The starting design, a 92-residue minibinder, sat against a VRR-NUC domain-containing protein from Roseobacteraceae, holding it with a helix and a β-sheet. Binding effects were judged by a computer model, so every structure and outcome here is computed rather than measured.

Target sequence: MAQRPRRKKNNPEADAQRVIVRDLNRLIIPPYVLHHSPNEAGKASKVAQSILKGMGLHPGFSDLVVFGPERRAAFLEVKAGKNQATPEQIAFGRDVWSFGWVWGVVRNTEDAVALLQRADIPLRIKGGL

Starting binder: MSDEELIEKIIEESKGLSNENVIVIRILVPIPEDEEDLEEFGEELAEFIKKVIKKVKEKYKDFKNASYKLMIFEREDGGVTVYIFLFNPEKR

Folding the sequences together gives this model.
């Protein structure tokens, strides 16, 4: 039976996430670690989607987190185009802010760098302070 | 090991991730290479995660009515790491 090829559509949040992850992997200094949601086809993505479904949660959130010493964390919500944070994402962001962590919407590497700098996370940037 | 014993171990091992404002639970989930039914595997994990959340709310009175956020990250070994963030409602 011939396999129907998956329809190739613009996947602009996944594209943005890929670029941001590529660039942040060059900029983040150990022991800080970048975590990313599974956004490729594969076992991890299928399991993650099934977990979210079983929890009654929306699948497909693009989530990035940078963890570091002393429980420092910066939470990045990747969005493309004119897409906005949902009310649930904003509520999560308010919880994050209330605990002294950093959360923000990022659309590109420049946004991500600015957010990490606000969190006082050191980066390999000659012009950074 | 029973689910209850495993849940207690997970909560104990996660204590270093938490502060007074947020309880963080980390669950490391390897996915066997020969796992045939990934949807069922994930459904079973969701039920386990619900038990973990229930136990945390029973154990920590300030978090009884906490909202939670679930984040799922890809591991290098092909599995997932699940983070559960429970936010102290008295600190909002």
């Amino acid at each position: 039976m011939a396999q129907r090829p998956r329809r190739k559509k613009n996947n602009p949040e996944a594209d943005a996430q890929r670029v941001i992850v590529r660039d942040l992997n060059r900029l983040i200094i150990p022991p800080y670690v970048l975590h990313h949601s599974p956004n490729e086809a594969g076992k991890a993505s299928k399991v993650a989607q099934s977990i979210l479904k079983g929890m009654g949660l929306h699948p497909g959130f693009s989530d990035l987190v940078v963890f570091g010493p002393e429980r420092r964390a910066a939470f990045l919500e990747v969005k493309a185009g004119k897409n906005q944070a949902t009310p649930e994402q904003i509520a999560f962001g308010r919880d994050v802010w209330s605990f002294g962590w950093v959360w923000g919407v990022v659309r590109n590497t420049e946004d991500a760098v600015a957010l990490l700098q606000r969190a006082d996370i050191p980066l390999r940037i000659k012009g950074g302070l | 090991m029973s689910d209850e014993e495993l849940i207690e171990k997970i909560i104990e091992e996660s204590k270093g991730l938490s502060n007074e404002n947020v309880i963080v639970i980390r669950i490391l989930v390897p996915i066997p290479e020969d796992e045939e039914d990934l949807e069922e595997f994930g459904e079973e994990l969701a039920e386990f995660i619900k038990k973990v959340i229930k136990k945390v709310k029973e154990k920590y009175k300030d978090f009884k009515n906490a909202s939670y956020k679930l984040m799922i990250f890809e591991r290098e070994d092909g599995g997932v790491t699940v983070y559960i963030f429970l936010f102290n409602p008295e600190k909002r």

The binder's second helix and second strand cradled the target helix running from K43 to M55. That strand also crossed the target's sheet, with binder E74 pairing its backbone with target H36. Farther along, binder V22, F85 and F87 met an aromatic patch around target F92, F99 and W101. Each design was made from the current lead, initially this one, and its edits were kept only if it ranked higher.

The first design, F87I, made for an essentially unchanged binder in the prediction. On the binder's third strand, the phenylalanine had touched target F92, D95 and F99. Isoleucine kept D95 and F99, so the ring's reach to F92 seemed dispensable.

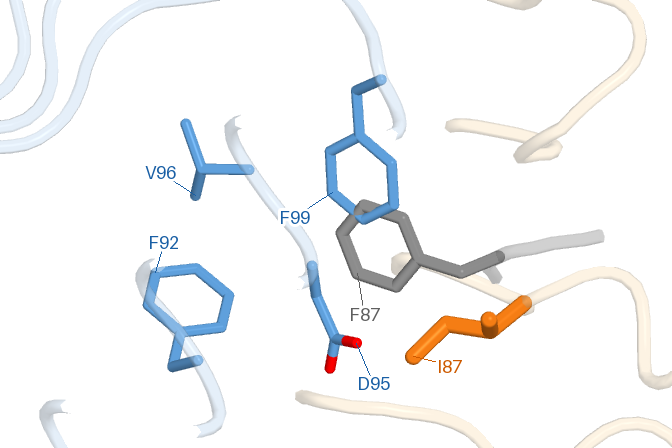
F87I beside target F92, D95 and F99, with the old side chain gray, the new one orange and target residues blue. Throughout, dashed lines are the polar contacts of just the one model drawn; the text goes by what most predictions agree on, which may be fewer bonds.

The model suggested that V80L left affinity about where it was. Valine, also on the third strand, had touched target A44, and the longer leucine reached V47 and A48 too. Covering more of this nonpolar helix face brought no clear reward on its own.

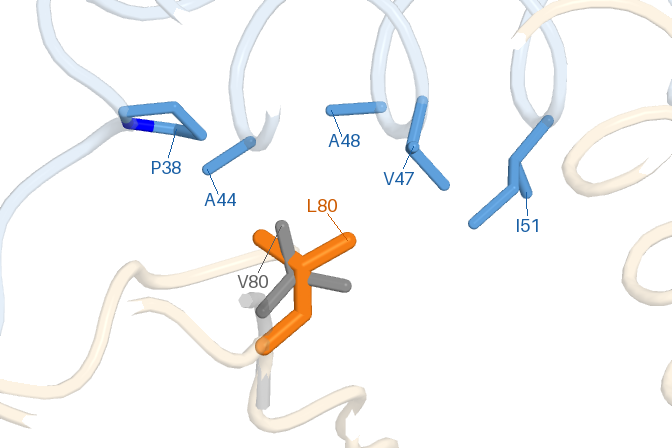
V80L with target A44, V47 and A48.

The design bearing N21S, L45Y and E74K was predicted to underperform the current lead. The pose shifted, and the lysine only grazed target A44 and S45, giving up the glutamate's backbone pairing with H36. Serine lost target F99, while tyrosine stayed on I51. The broken pairing was a plausible cause, though the edits could not be separated.

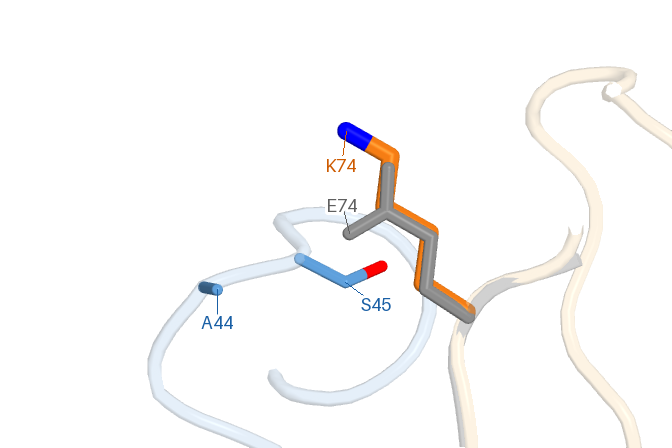
E74K near target A44 and S45, with the old binder laid onto the new pose.

With E33Q, L38H and F73W, predicted binding appeared greatly diminished, and the model found no convincing complex. Binder E33 had bonded to target K43 through its backbone, L38 had lain on K43, K46 and V47, and F73 on H35, H36, D63 and V65. A polar histidine or an oversized tryptophan could each have spoiled that packing.

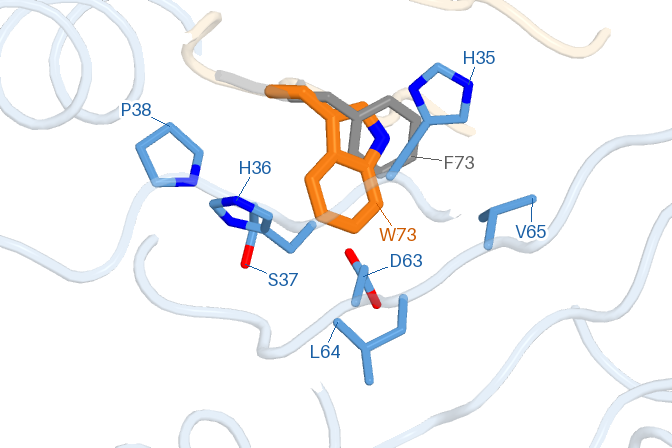
F73W laid onto the earlier pose, near target H35, H36, D63 and V65.

K91L brought no real change in computed binding. Neither side chain made lasting contact with the target from this loop near the binder's C-terminus.

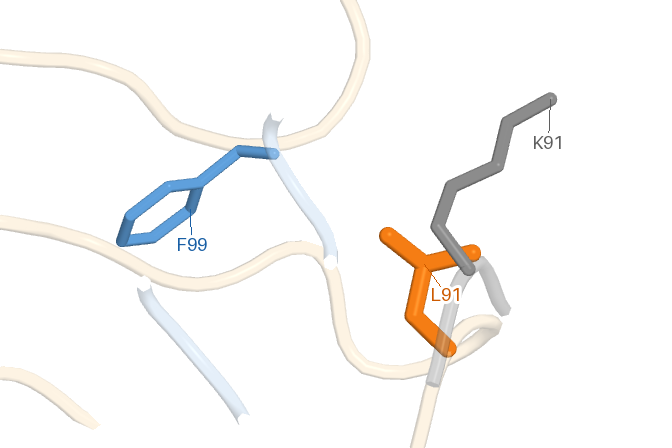
K91L with target F99.

F73M likewise made for a binder of similar predicted strength. Methionine kept the phenylalanine's contacts with target H35, H36, D63 and V65, suggesting that a flexible nonpolar chain could fill this site as well as a ring.

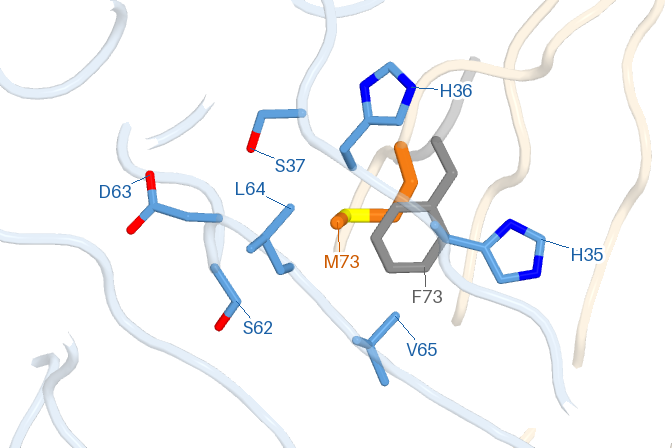
F73M against target H35, H36, D63 and V65.

For N21Q, V22L and F73N, the model put affinity far lower than before and gave no reliable pose. Binder N21 and V22 had both leaned on target F99, and V22 on W101 as well. A small polar asparagine probably filled position 73 poorly, but the longer side chains at 21 and 22 may have contributed.

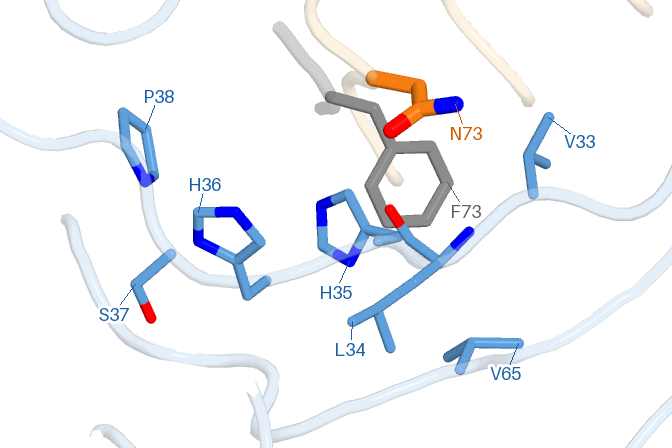
F73N near target H35, H36 and V65.

The binder bearing V80S fell far below the current lead in the prediction, with no trustworthy pose. Valine's contact with target A44 had looked modest. Since leucine was tolerated and serine was not, the position seemed to need nonpolar bulk, perhaps to support the binder's own fold as well.

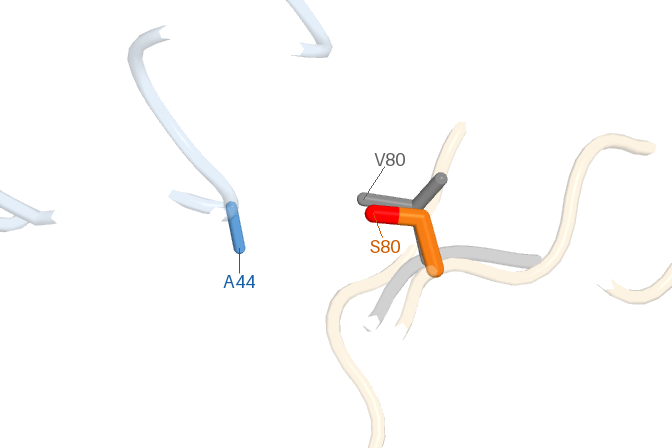
V80S laid onto the earlier pose, beside target A44.

In the presence of L17F, I72K and Y83F, modelled binding appeared diminished. Binder I72 had nestled among target A48, I51 and L52, and lysine retained only L52. The new F17 reached target F67, and F83 added H35 to its F67 contact, but the binder's hold on target K43 loosened. A charge in the greasy site at 72 was my main suspect.

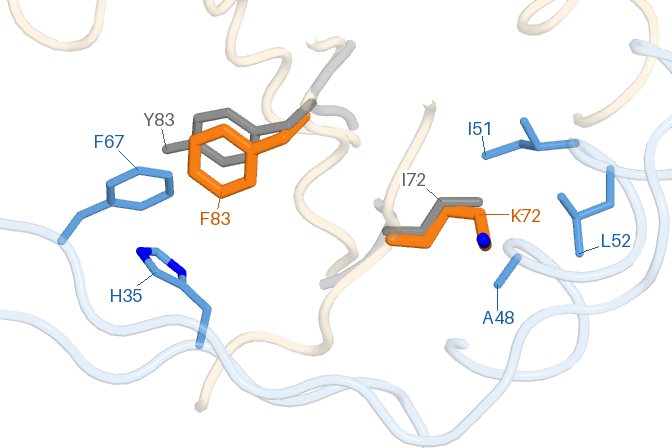
I72K and Y83F with target H35, A48, I51, L52 and F67.

The outcome of K50Y, K69V and R92H was a large predicted loss of binding, with no dependable pose. Binder K50 had hydrogen-bonded to the backbone of target G54 at the helix end, K69 had lain on target F92, and R92 had formed a salt bridge with target D95. Each edit replaced a long, positive side chain, and which mattered remained unresolved.

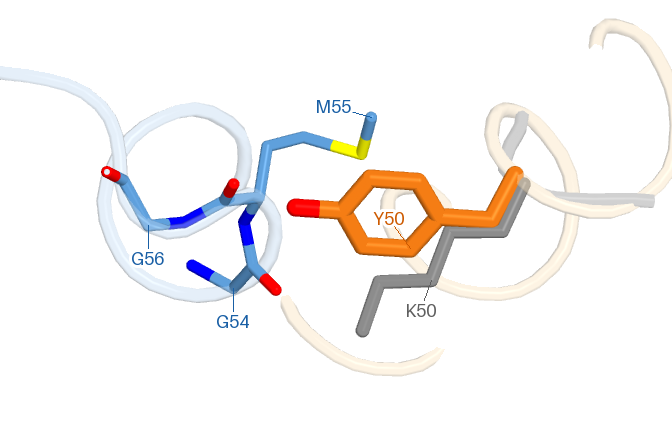
K50Y laid onto the earlier pose, near target G54 and M55.

L17W, G42D and V82R made for a much worse binder in the model, which could not place it with confidence. Binder L17 had made no lasting contact, G42 had skimmed target V47, S50 and I51, and V82 had brushed I51. Those last two positions may have had little room for larger, charged residues.

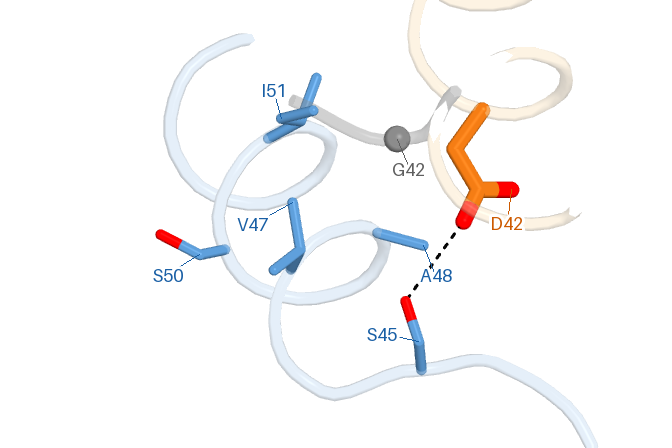
G42D facing target V47, S50 and I51.

The model suggested that E39D, Y68R and G78E left affinity far lower, again without a credible complex. Binder E39 had formed a salt bridge with target K53, Y68 had rested on M55, and G78 had lain just beside A44. Shortening the acid, or putting charges near those nonpolar residues, could have been responsible.

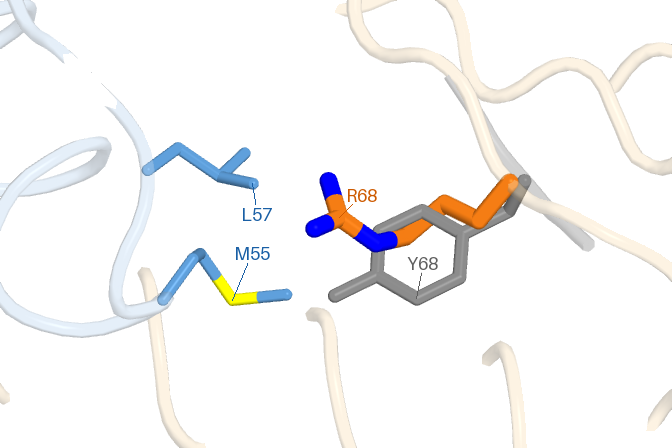
Y68R laid onto the earlier pose, near target M55 and L57.

The design bearing S14N, L70I and V80L was predicted to outperform the current lead, and replaced it. Position 14 stayed clear of the target. Isoleucine at 70 added target M55 to the existing L57 contact, leucine at 80 again covered A44, V47 and A48, and the backbone of binder L17 gained a hydrogen bond to target R71. Snugger packing along the target helix may explain the gain, but V80L alone had been neutral, so the credit belonged to the set.

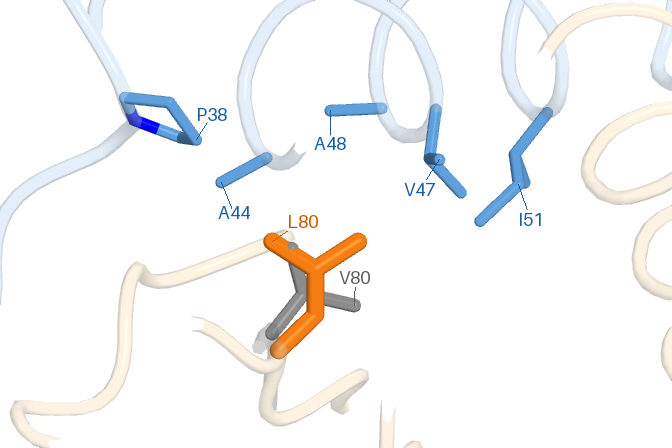
V80L among target P38, A44, V47, A48 and I51.

With E74L on this new lead, predicted binding appeared diminished. Leucine preserved the backbone pairing with target H36 and the contact with P38, but lost A44. The pairing alone was apparently not enough.

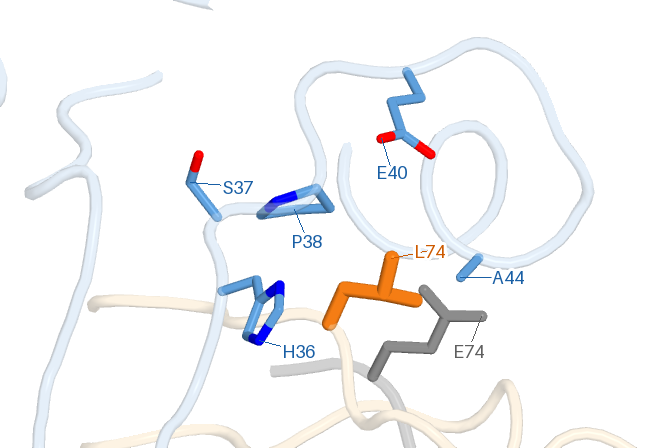
E74L near target H36, P38 and A44.

The outcome of L45Y, now on its own, was a loss of computed binding. Like leucine, tyrosine lay on target I51 from the binder's second helix. Binder V24 gained target W101 and binder I31 lost K43, which explained little, though the bulkier ring may have fitted less well between the helices.

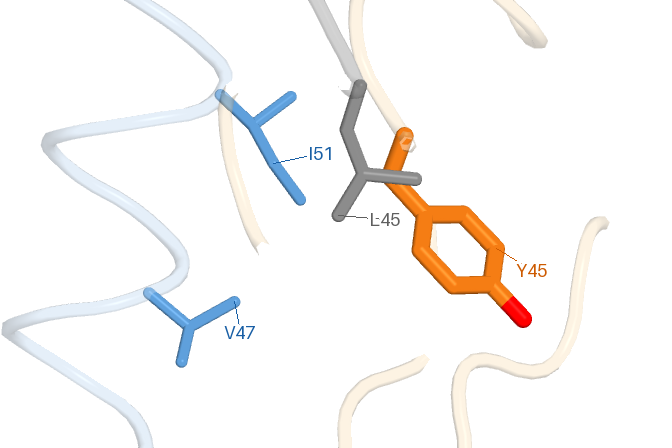
L45Y beside target V47 and I51.

E74I made for a worse binder in the prediction. Isoleucine kept target P38 and A44 and added S45, but lost the pairing with H36. Since leucine had kept that pairing and also fared worse, I inferred that the glutamate side chain itself suited this spot better than a hydrocarbon.

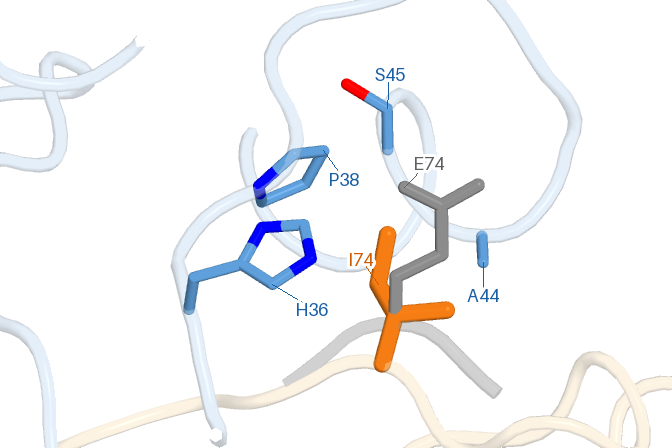
E74I near target H36, P38, A44 and S45.

The model suggested that F87I, tried again on this background, left affinity higher than before, and it was carried forward. As earlier, isoleucine kept target D95 and F99 and released F92. This time binder N19 and N21 gained hydrogen bonds to the backbones of target F99 and S98, respectively. The smaller side chain may have let that loop settle, a benefit that evidently depended on the earlier edits.

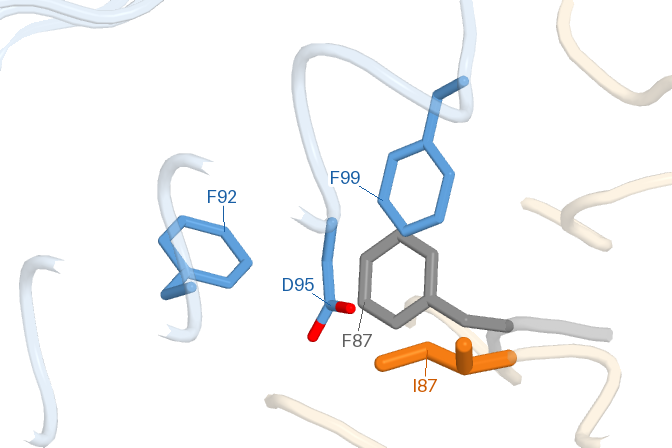
F87I with target F92, D95 and F99.

The binder bearing R92K outperformed the current lead in the model and took its place. By then the arginine no longer bridged to target D95 and merely grazed S98, and lysine made no lasting contact. Neighbouring binder K91 gained a contact with S98, so any benefit was probably indirect.

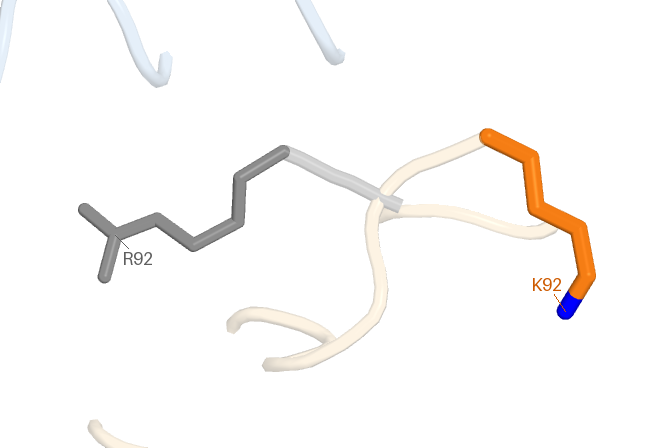
R92K, with the old binder laid onto the new pose and no target residue close enough to draw.

In the presence of N19E, Y68F and K91I, predicted binding appeared sharply diminished. Glutamate lost the asparagine's hydrogen bond to target F99 and only skirted P69, E70 and R71. Isoleucine gave up the salt bridge that binder K91 now made with target D95, while phenylalanine stayed on M55. Binder L17 and N21 lost their hydrogen bonds too. The polar network had probably come undone, although no single edit could be blamed.

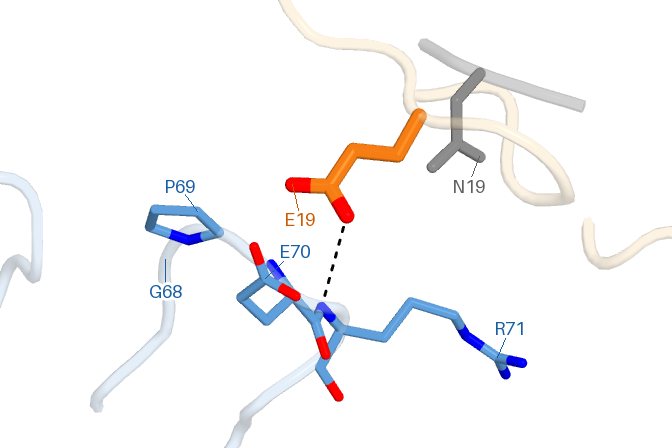
N19E near target P69, E70 and R71, with the old binder laid onto the new pose.

The best design carried S14N, L70I, V80L, F87I and R92K. It had a confidently modelled interface and was predicted to bind far better than the start.

Final binder: MSDEELIEKIIEENKGLSNENVIVIRILVPIPEDEEDLEEFGEELAEFIKKVIKKVKEKYKDFKNASYKIMIFEREDGGLTVYIFLINPEKK

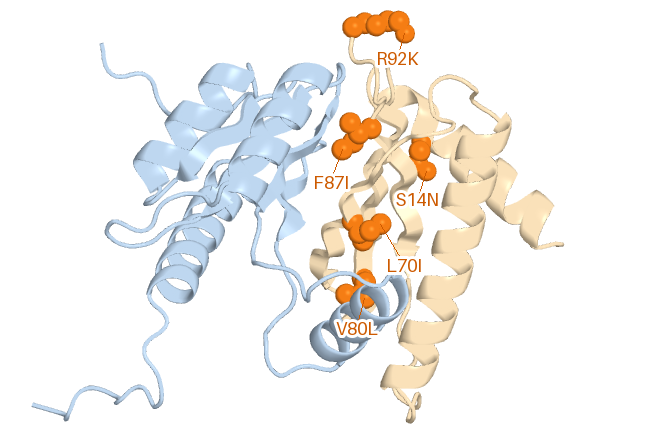
The final complex, with the target pale blue, the binder pale orange and side chains that differ from the start as orange spheres.

Taken together, the predictions favored nonpolar cover for the target helix from A44 to M55, supplied by binder L45, I70, I72 and L80. Tyrosine at 45 and serine at 80 were each unfavorable alone, and designs adding charges along this face fared badly, though always with other edits. Against the target's sheet, the model favored phenylalanine or methionine at binder position 73, and glutamate over leucine or isoleucine at 74. In the final complex, that glutamate paired with target H36 and hydrogen-bonded to the backbone of N39.

Near target D95 and F99, the predictions favored a compact isoleucine at binder position 87 once the earlier edits were in place. Around this nonpolar core, they favored keeping the polar partners: binder N19 and N21 for the target backbone at F99 and S98, binder K91 for target D95, and binder E39 and K50 for target K53 and G54. Those were supported mainly by contacts and grouped edits, so their individual worth remained less certain.